Substitutions in a minibinder against an Rrf2 family regulator

The target is an Rrf2 family transcriptional regulator from Burkholderiales.

Target sequence: MRLADYTDYALRVLLYCARCDDRLVTVAEIAEQQGLAKNHVMKIVADLAHAGLLETVRGRSGGVRLMRPAREIRVGDVVRLGETDLRLTECFDERSNACKLSPECRLRGVFARALHAFFGVLDAITLAELAGVATRQTKTPNEPAPA

Starting binder sequence: SKRERRRRMYQIYVQRALFEKFKGSEFEEYVFITFDVGKFFLYLLRNAKSVKEVKKELKKYLKKLSKKYGNKIPKKLLKIIAKILIKYFKYFLQ

Every structure here is predicted, and every verdict on binding is computed from those structures rather than measured.

Q: The first candidate makes R16F and F19R in helix 1 of the starting binder. Arg16 forms a salt bridge with the target's Asp77 near Arg74, while Phe19 rests on the target's Leu115, His116 and Phe119. How does it fare?

A: It is inferior by the score, so the starting binder remains the parent sequence, the best design so far. No reliable binding pose emerges. Removing a charge pair while putting a charge on a largely nonpolar patch probably suits neither site.

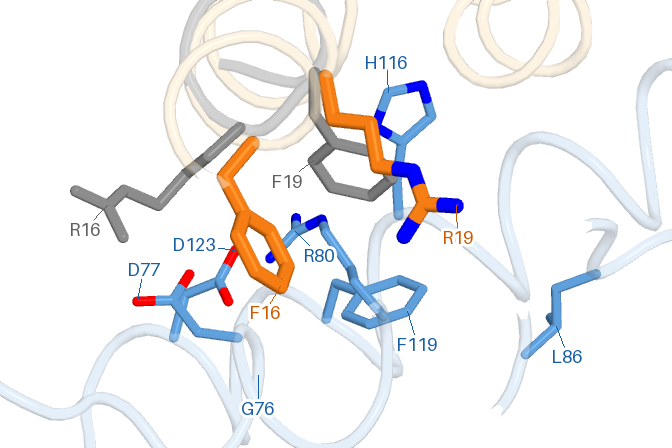
R16F and F19R overlaid on the parent pose, with old side chains gray, new ones orange and target residues, including Asp77, His116 and Phe119, blue. Throughout, dashed lines are the polar contacts of just the one model drawn; the text goes by what most predictions agree on, which may be fewer bonds.

Q: Gln15, in binder helix 1, only grazes the target's Arg80. What does Q15E do?

A: The substitution is computed to be favorable and joins the parent sequence. Glu15 still hardly reaches Arg80, but the binder shifts, and its Arg5 gains a salt bridge with target Asp47 while losing a hydrogen bond to the target's Ala49 backbone. A negative charge may suit the nearby arginine, though no direct contact establishes this.

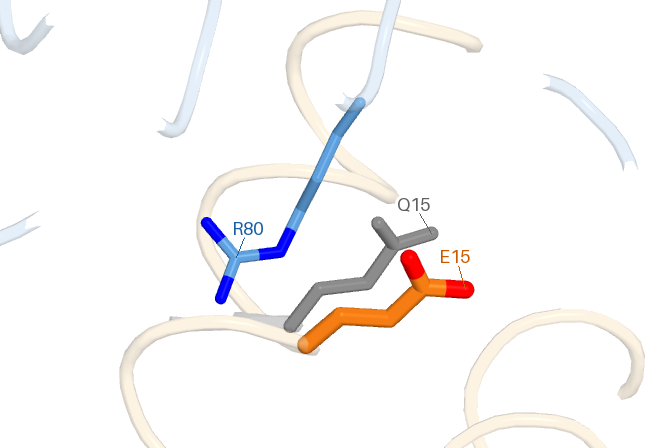
Q15E beside the target's Arg80.

Q: Tyr61, in binder helix 3, has no consistent contact with the target. What follows when Y61F removes its hydroxyl?

A: The candidate is far inferior by the score. Phe61 makes no consistent contact either, yet the pose moves and binder Arg5 loses its salt bridge with target Asp47. Contacts at position 61 do not explain the result.

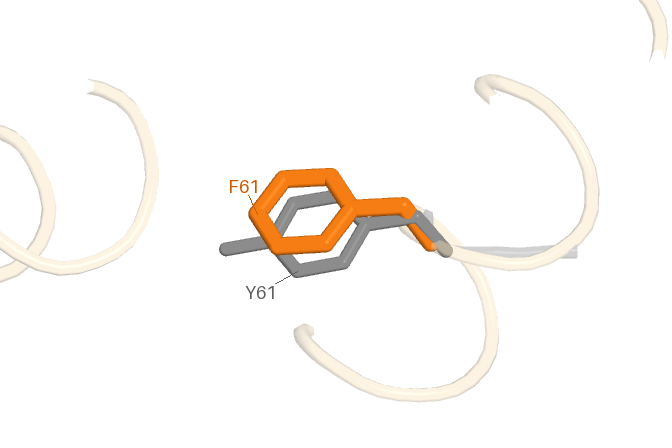
Y61F, with no target residue near enough to draw.

Q: F32Y adds a hydroxyl in binder helix 2, where Phe32 lies against the target's Phe92. How does this compare with the parent sequence?

A: It is computed to be strongly unfavorable, and the binder cannot be placed with confidence. In this sequence, the hydroxyl may lack a partner to offset the cost of burying it.

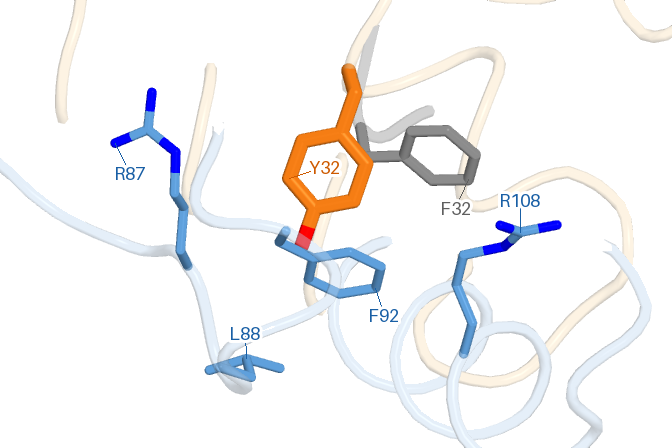
F32Y overlaid on the parent pose, near target Leu88, Phe92 and Arg108.

Q: A candidate combines R16K, F22I and F35Y. Binder Arg16 pairs with target Asp77, loop residue Phe22 brushes target His116, and Phe35 in helix 2 touches target Leu86, Arg87 and Leu115. What is the result?

A: By the score it is far inferior, with no dependable pose. Lysine keeps the charge but offers fewer hydrogen bonds than arginine, and tyrosine brings a polar group toward the leucines. Any of the three substitutions could be responsible.

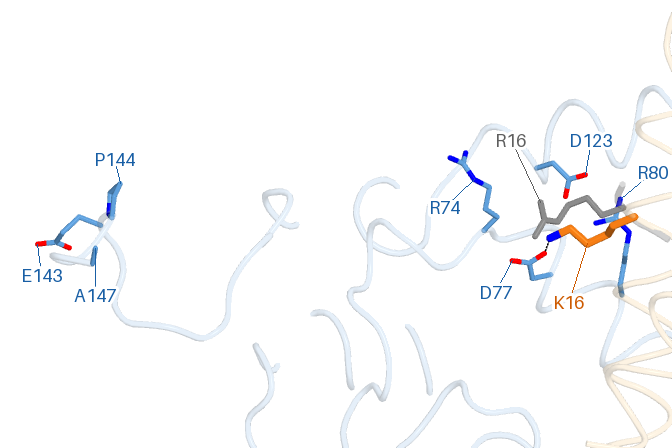
R16K with target Arg74, Asp77, Arg80 and Asp123.

Q: What about R5M, I12A and F32Y together? In binder helix 1, Arg5 bonds with target Asp47 and Tyr6, and Ile12 contacts target Asp77, Arg80 and Leu81. Binder Phe32 meets target Phe92.

A: The combination is computed to be highly unfavorable and leaves the pose uncertain. Methionine cannot replace the arginine's salt bridge and alanine offers less packing surface, but F32Y already does badly alone, so their shares are unclear.

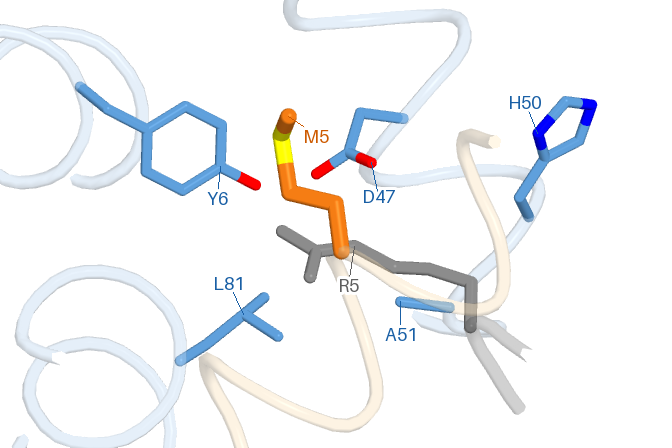
R5M overlaid on the parent pose, near target Tyr6, Asp47, His50 and Leu81.

Q: Another candidate carries I12A, G24P and F32Y. Binder Ile12 lies against target Asp77, Arg80 and Leu81, and Phe32 against target Phe92. Gly24, in the loop after binder helix 1, has no regular partner. How does it fare?

A: It is far superior by the score, and all three substitutions enter the parent sequence. Ala12 touches target Arg80, and Pro24 settles on target His116. Tyr32 hydrogen bonds to the target backbone at Arg108 and Ala112 and also contacts Leu115. Proline may stiffen the loop and help seat the tyrosine where its hydroxyl has partners. That would fit the poor results of F32Y without it, although G24P is not tested alone.

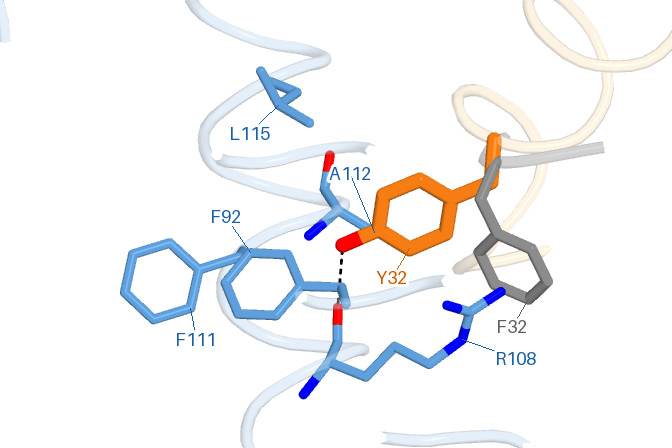
F32Y among target Phe92, Arg108, Ala112 and Leu115.

Q: Binder Arg5 now touches target His50 and Ala51 and forms a salt bridge with Asp47, while Tyr30 in binder helix 2 has no lasting target contact. What comes of R5M with Y30I?

A: The pair is computed to be favorable, and both are carried forward. Met5 lies against target Asp47, His50 and Leu81, while Ile30 stays off the interface. Binder Arg8 gains a hydrogen bond to the backbone of target Leu81. Nonpolar packing may make up for the lost salt bridge in this setting, but neither substitution can be credited separately.

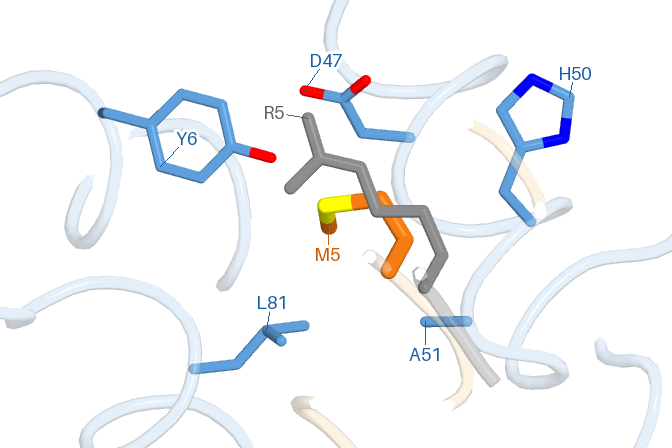
R5M beside target Asp47, His50, Ala51 and Leu81.

Q: Val31, in binder helix 2, sits against the target's Ala112 and His116. What is the effect of V31Y?

A: This candidate is inferior by the score. Tyr31 keeps both contacts and reaches target Leu115 and Phe119, but binder Phe35 loses Leu115 and binder Arg8 loses its packing against target Leu81. The larger ring seems to displace useful contacts as it makes its own.

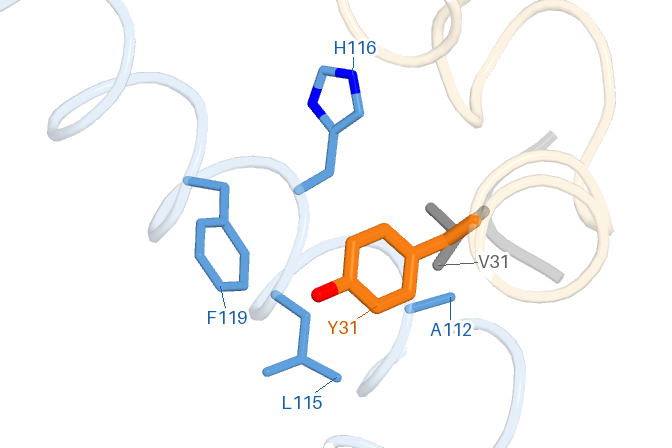
V31Y with target Ala112, Leu115, His116 and Phe119.

Q: Binder Phe19 contacts target His116 and Phe119, and its backbone hydrogen bonds to that histidine, which Lys23 in the binder loop also touches. How do F19L and K23I fare?

A: They are computed to be strongly unfavorable, with no trustworthy pose. Leucine may cover the patch less well than an aromatic ring, or the branched isoleucine may distort the loop around the histidine.

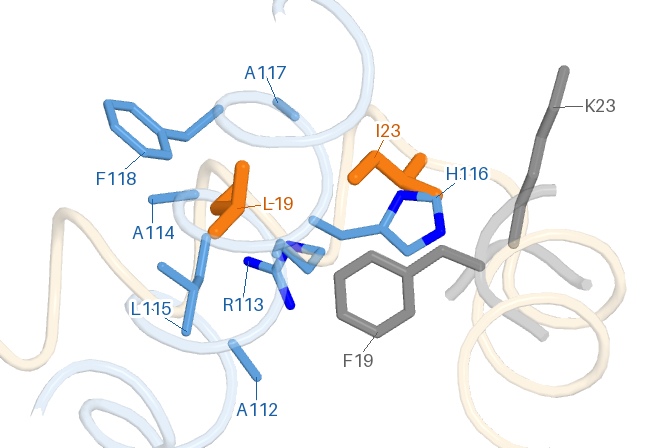
F19L and K23I overlaid on the parent pose, near target Arg113, Leu115 and His116.

Q: Arg8, in binder helix 1, touches target Leu81 and hydrogen bonds to its backbone. Binder Pro24 rests on target Arg113 and His116. What happens with R8Y and P24Q?

A: The result is far inferior by the score, and the binder's placement is unresolved. Tyrosine probably cannot reproduce the arginine's backbone bond, and glutamine would loosen the loop. Either could account for the drop.

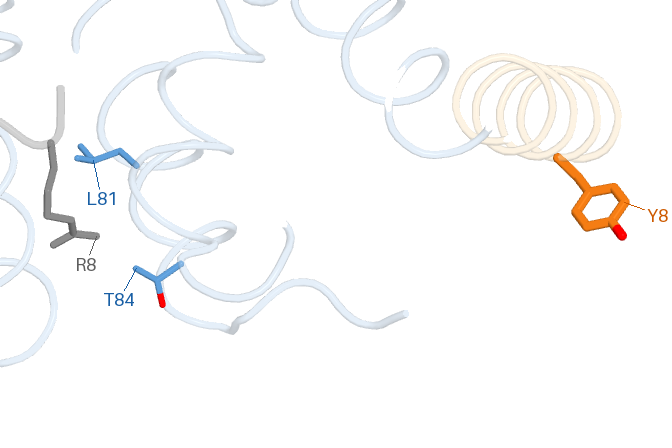
R8Y overlaid on the parent pose, near target Leu81 and Thr84.

Q: Consider R8T, Q11D and F35N. Binder Arg8 engages target Leu81, Gln11 on the same helix skims target Arg87, and Phe35 lies against target Arg87 and Leu115. Which way does the score move?

A: The set is computed to be very unfavorable, and no convincing complex forms. Aspartate could in principle attract Arg87, but threonine lacks arginine's reach and asparagine lacks phenylalanine's nonpolar face, losses that may outweigh any attraction.

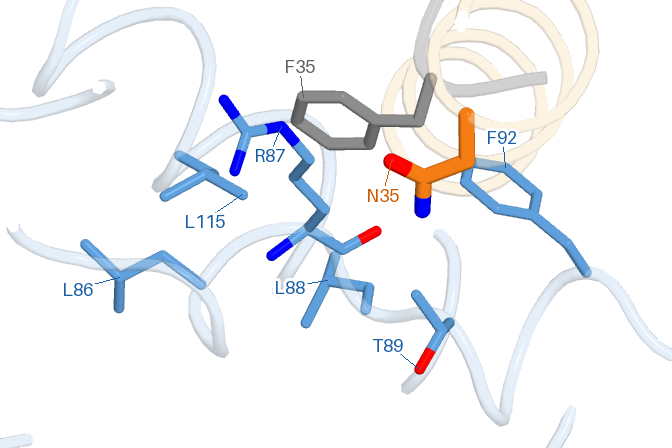
F35N overlaid on the parent pose, near target Leu86, Arg87 and Leu115.

Q: A candidate brings together E20Q, P24A and F35P. Glu20 in binder helix 1 has no stable partner, Pro24 meets target Arg113 and His116, and Phe35 meets target Arg87 and Leu115. How does it compare?

A: By the score, it is far inferior to the parent sequence. In a shifted pose, Gln20 just reaches target Asp123, Ala24 keeps only His116, and Pro35 touches target Phe92. Binder Arg8 loses its backbone bond, and binder Glu29 loses a salt bridge with target Arg108. Proline inside helix 2 is a plausible cause, since it interrupts helical hydrogen bonding, though the loop substitution may also matter.

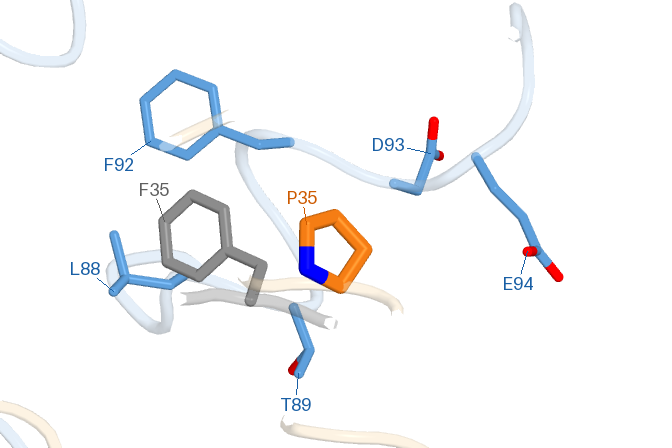
F35P near target Leu88, Phe92 and Glu94, with the parent binder overlaid on the new pose.

Q: What do P24S, V31L and Y69I do together? Binder Pro24 contacts target Arg113 and His116, Val31 contacts target Ala112 and His116, and Tyr69 in binder helix 3 makes no regular contact.

A: They are computed to be highly unfavorable and yield no reliable pose. Serine may free the loop, and leucine may crowd the space that valine fills, as tyrosine appears to. The effects cannot be separated.

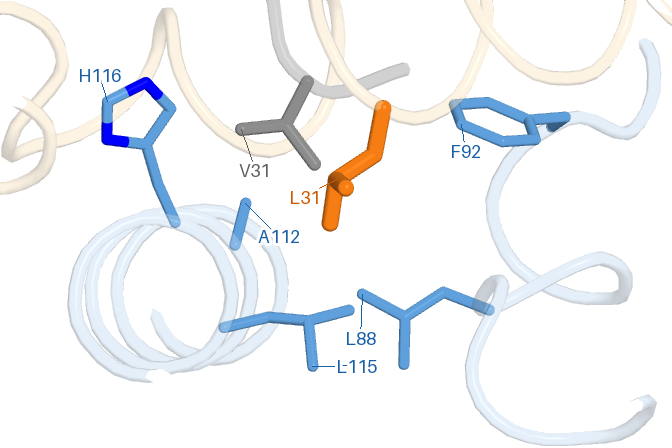
V31L overlaid on the parent pose, near target Ala112, Leu115 and His116.

Q: In binder helix 1, Met9 nestles among target Ala51, Leu53, Asp77 and Leu81, and Glu15 now forms a salt bridge with target Arg87. Glu28 in the binder loop has no consistent partner. What follows from M9D, E15D and E28M?

A: The candidate is far inferior by the score, with its pose in doubt. Asp9 would put a negative charge in a mostly nonpolar site beside another aspartate, which is likely costly. The shorter Asp15 may also fall short of Arg87.

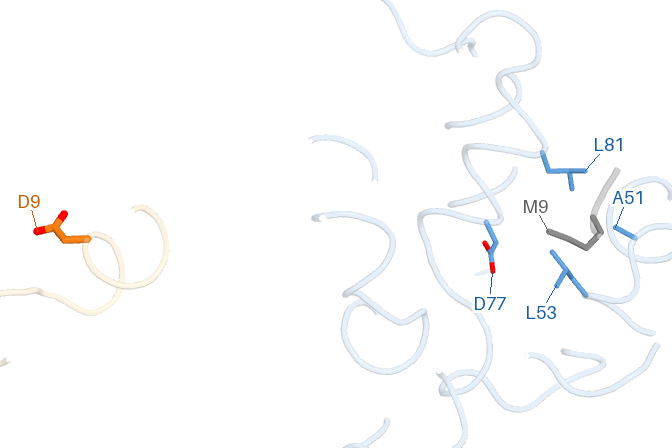
M9D overlaid on the parent pose, near target Ala51, Leu53, Asp77 and Leu81.

Q: How do Y13R, V31N and Y32D fare? Tyr13 in binder helix 1 touches target Asp77, Val31 touches target Ala112 and His116, and Tyr32 lies on target Arg108 and Ala112, bonding to the arginine's backbone.

A: This trio is computed to be strongly unfavorable, and no clear docking arrangement appears. Arg13 and Asp32 look complementary to the nearby target charges, but the lost aromatic and nonpolar packing probably counts for more.

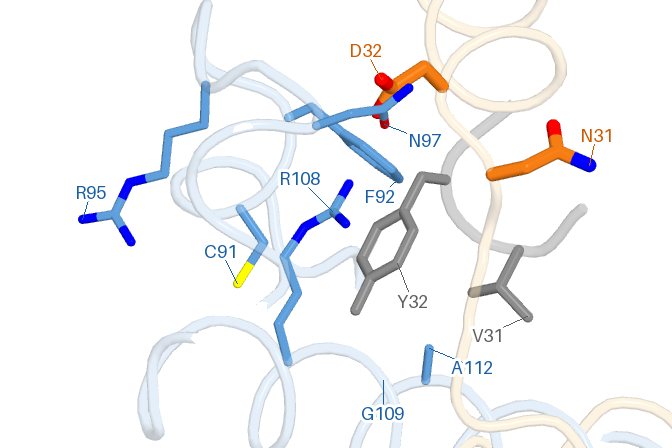
Y32D and V31N overlaid on the parent pose, near target Phe92, Arg108 and Ala112.

Q: The backbone of binder Phe22 hydrogen bonds to target His116, while binder Tyr32 engages target Arg108 and Ala112. What is the outcome of F22Y with Y32L?

A: The pair is far inferior by the score and gives no dependable pose. Leucine is nonpolar but has neither the ring nor the hydroxyl, which suggests that position 32 needs more than hydrophobicity. F22Y may contribute as well.

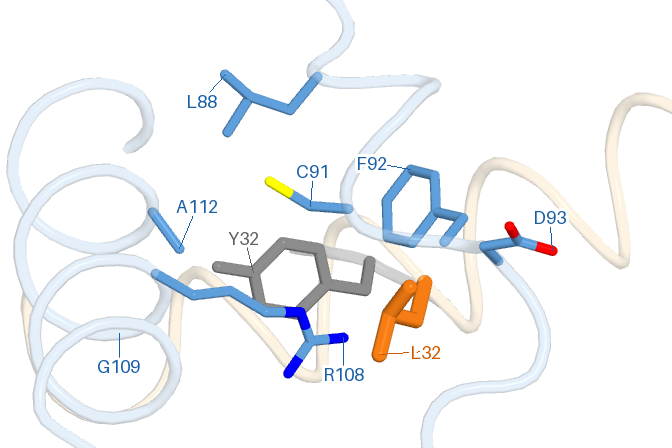
Y32L overlaid on the parent pose, near target Phe92, Arg108 and Ala112.

Q: Binder Arg16 pairs with target Asp77 and touches Asp123, close to the like charges of target Arg74 and Arg80. Binder Phe22 bonds through its backbone to target His116. What do R16Q and F22H do?

A: They are computed to be very unfavorable, leaving the binder without a well-defined position. Glutamine would relieve the repulsion but give up the salt bridge, which may be worth more. Histidine could also alter how the loop packs.

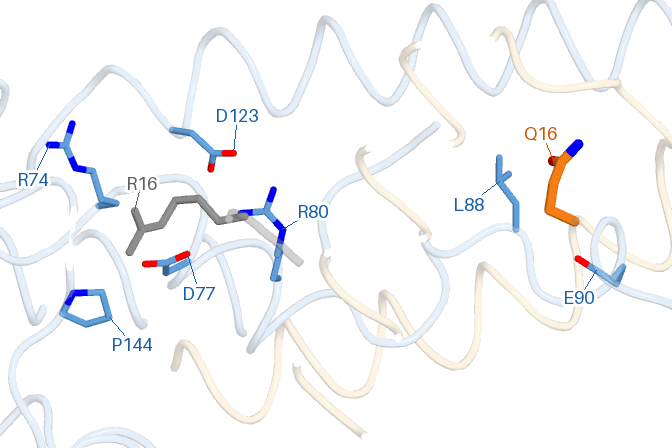
R16Q overlaid on the parent pose, near target Arg74, Asp77, Arg80 and Asp123.

The best design overall carries R5M, I12A, Q15E, G24P, Y30I and F32Y. It is far superior to the starting binder by the score, and its interface is predicted with confidence.

Final binder sequence: SKREMRRRMYQAYVERALFEKFKPSEFEEIVYITFDVGKFFLYLLRNAKSVKEVKKELKKYLKKLSKKYGNKIPKKLLKIIAKILIKYFKYFLQ

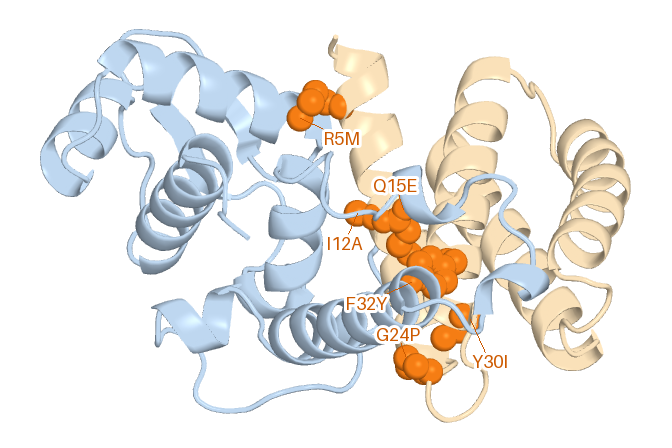
The whole final complex, with the target pale blue, the binder pale orange and side chains that differ from the start as orange spheres.

Along binder helix 1, the predictions favor flexible nonpolar side chains at positions 5 and 9, against the target surface around His50, Leu53 and Leu81, with a small alanine accepted at 12. Long charged side chains supply the polar links: Arg8 to the target's Leu81 backbone, Glu15 to target Arg87 and Arg16 to target Asp77. Around the target's His116, they favor an aromatic Phe19, a rigid Pro24 and a compact Val31 on the binder. In binder helix 2, they favor Phe35 against target Arg87 and Leu115, and Glu29 and Tyr32 against target Arg108, although the tyrosine appears in an improved design only alongside Ala12 and Pro24.

The predictions disfavor a bulky ring at binder position 31 and the Y61F substitution, even though the latter lies away from the interface. They also disfavor charged or small polar residues on the nonpolar patches, proline within helix 2, and replacement of Arg8, Arg16 or Pro24, though these lessons come from grouped substitutions and are less certain for any single position.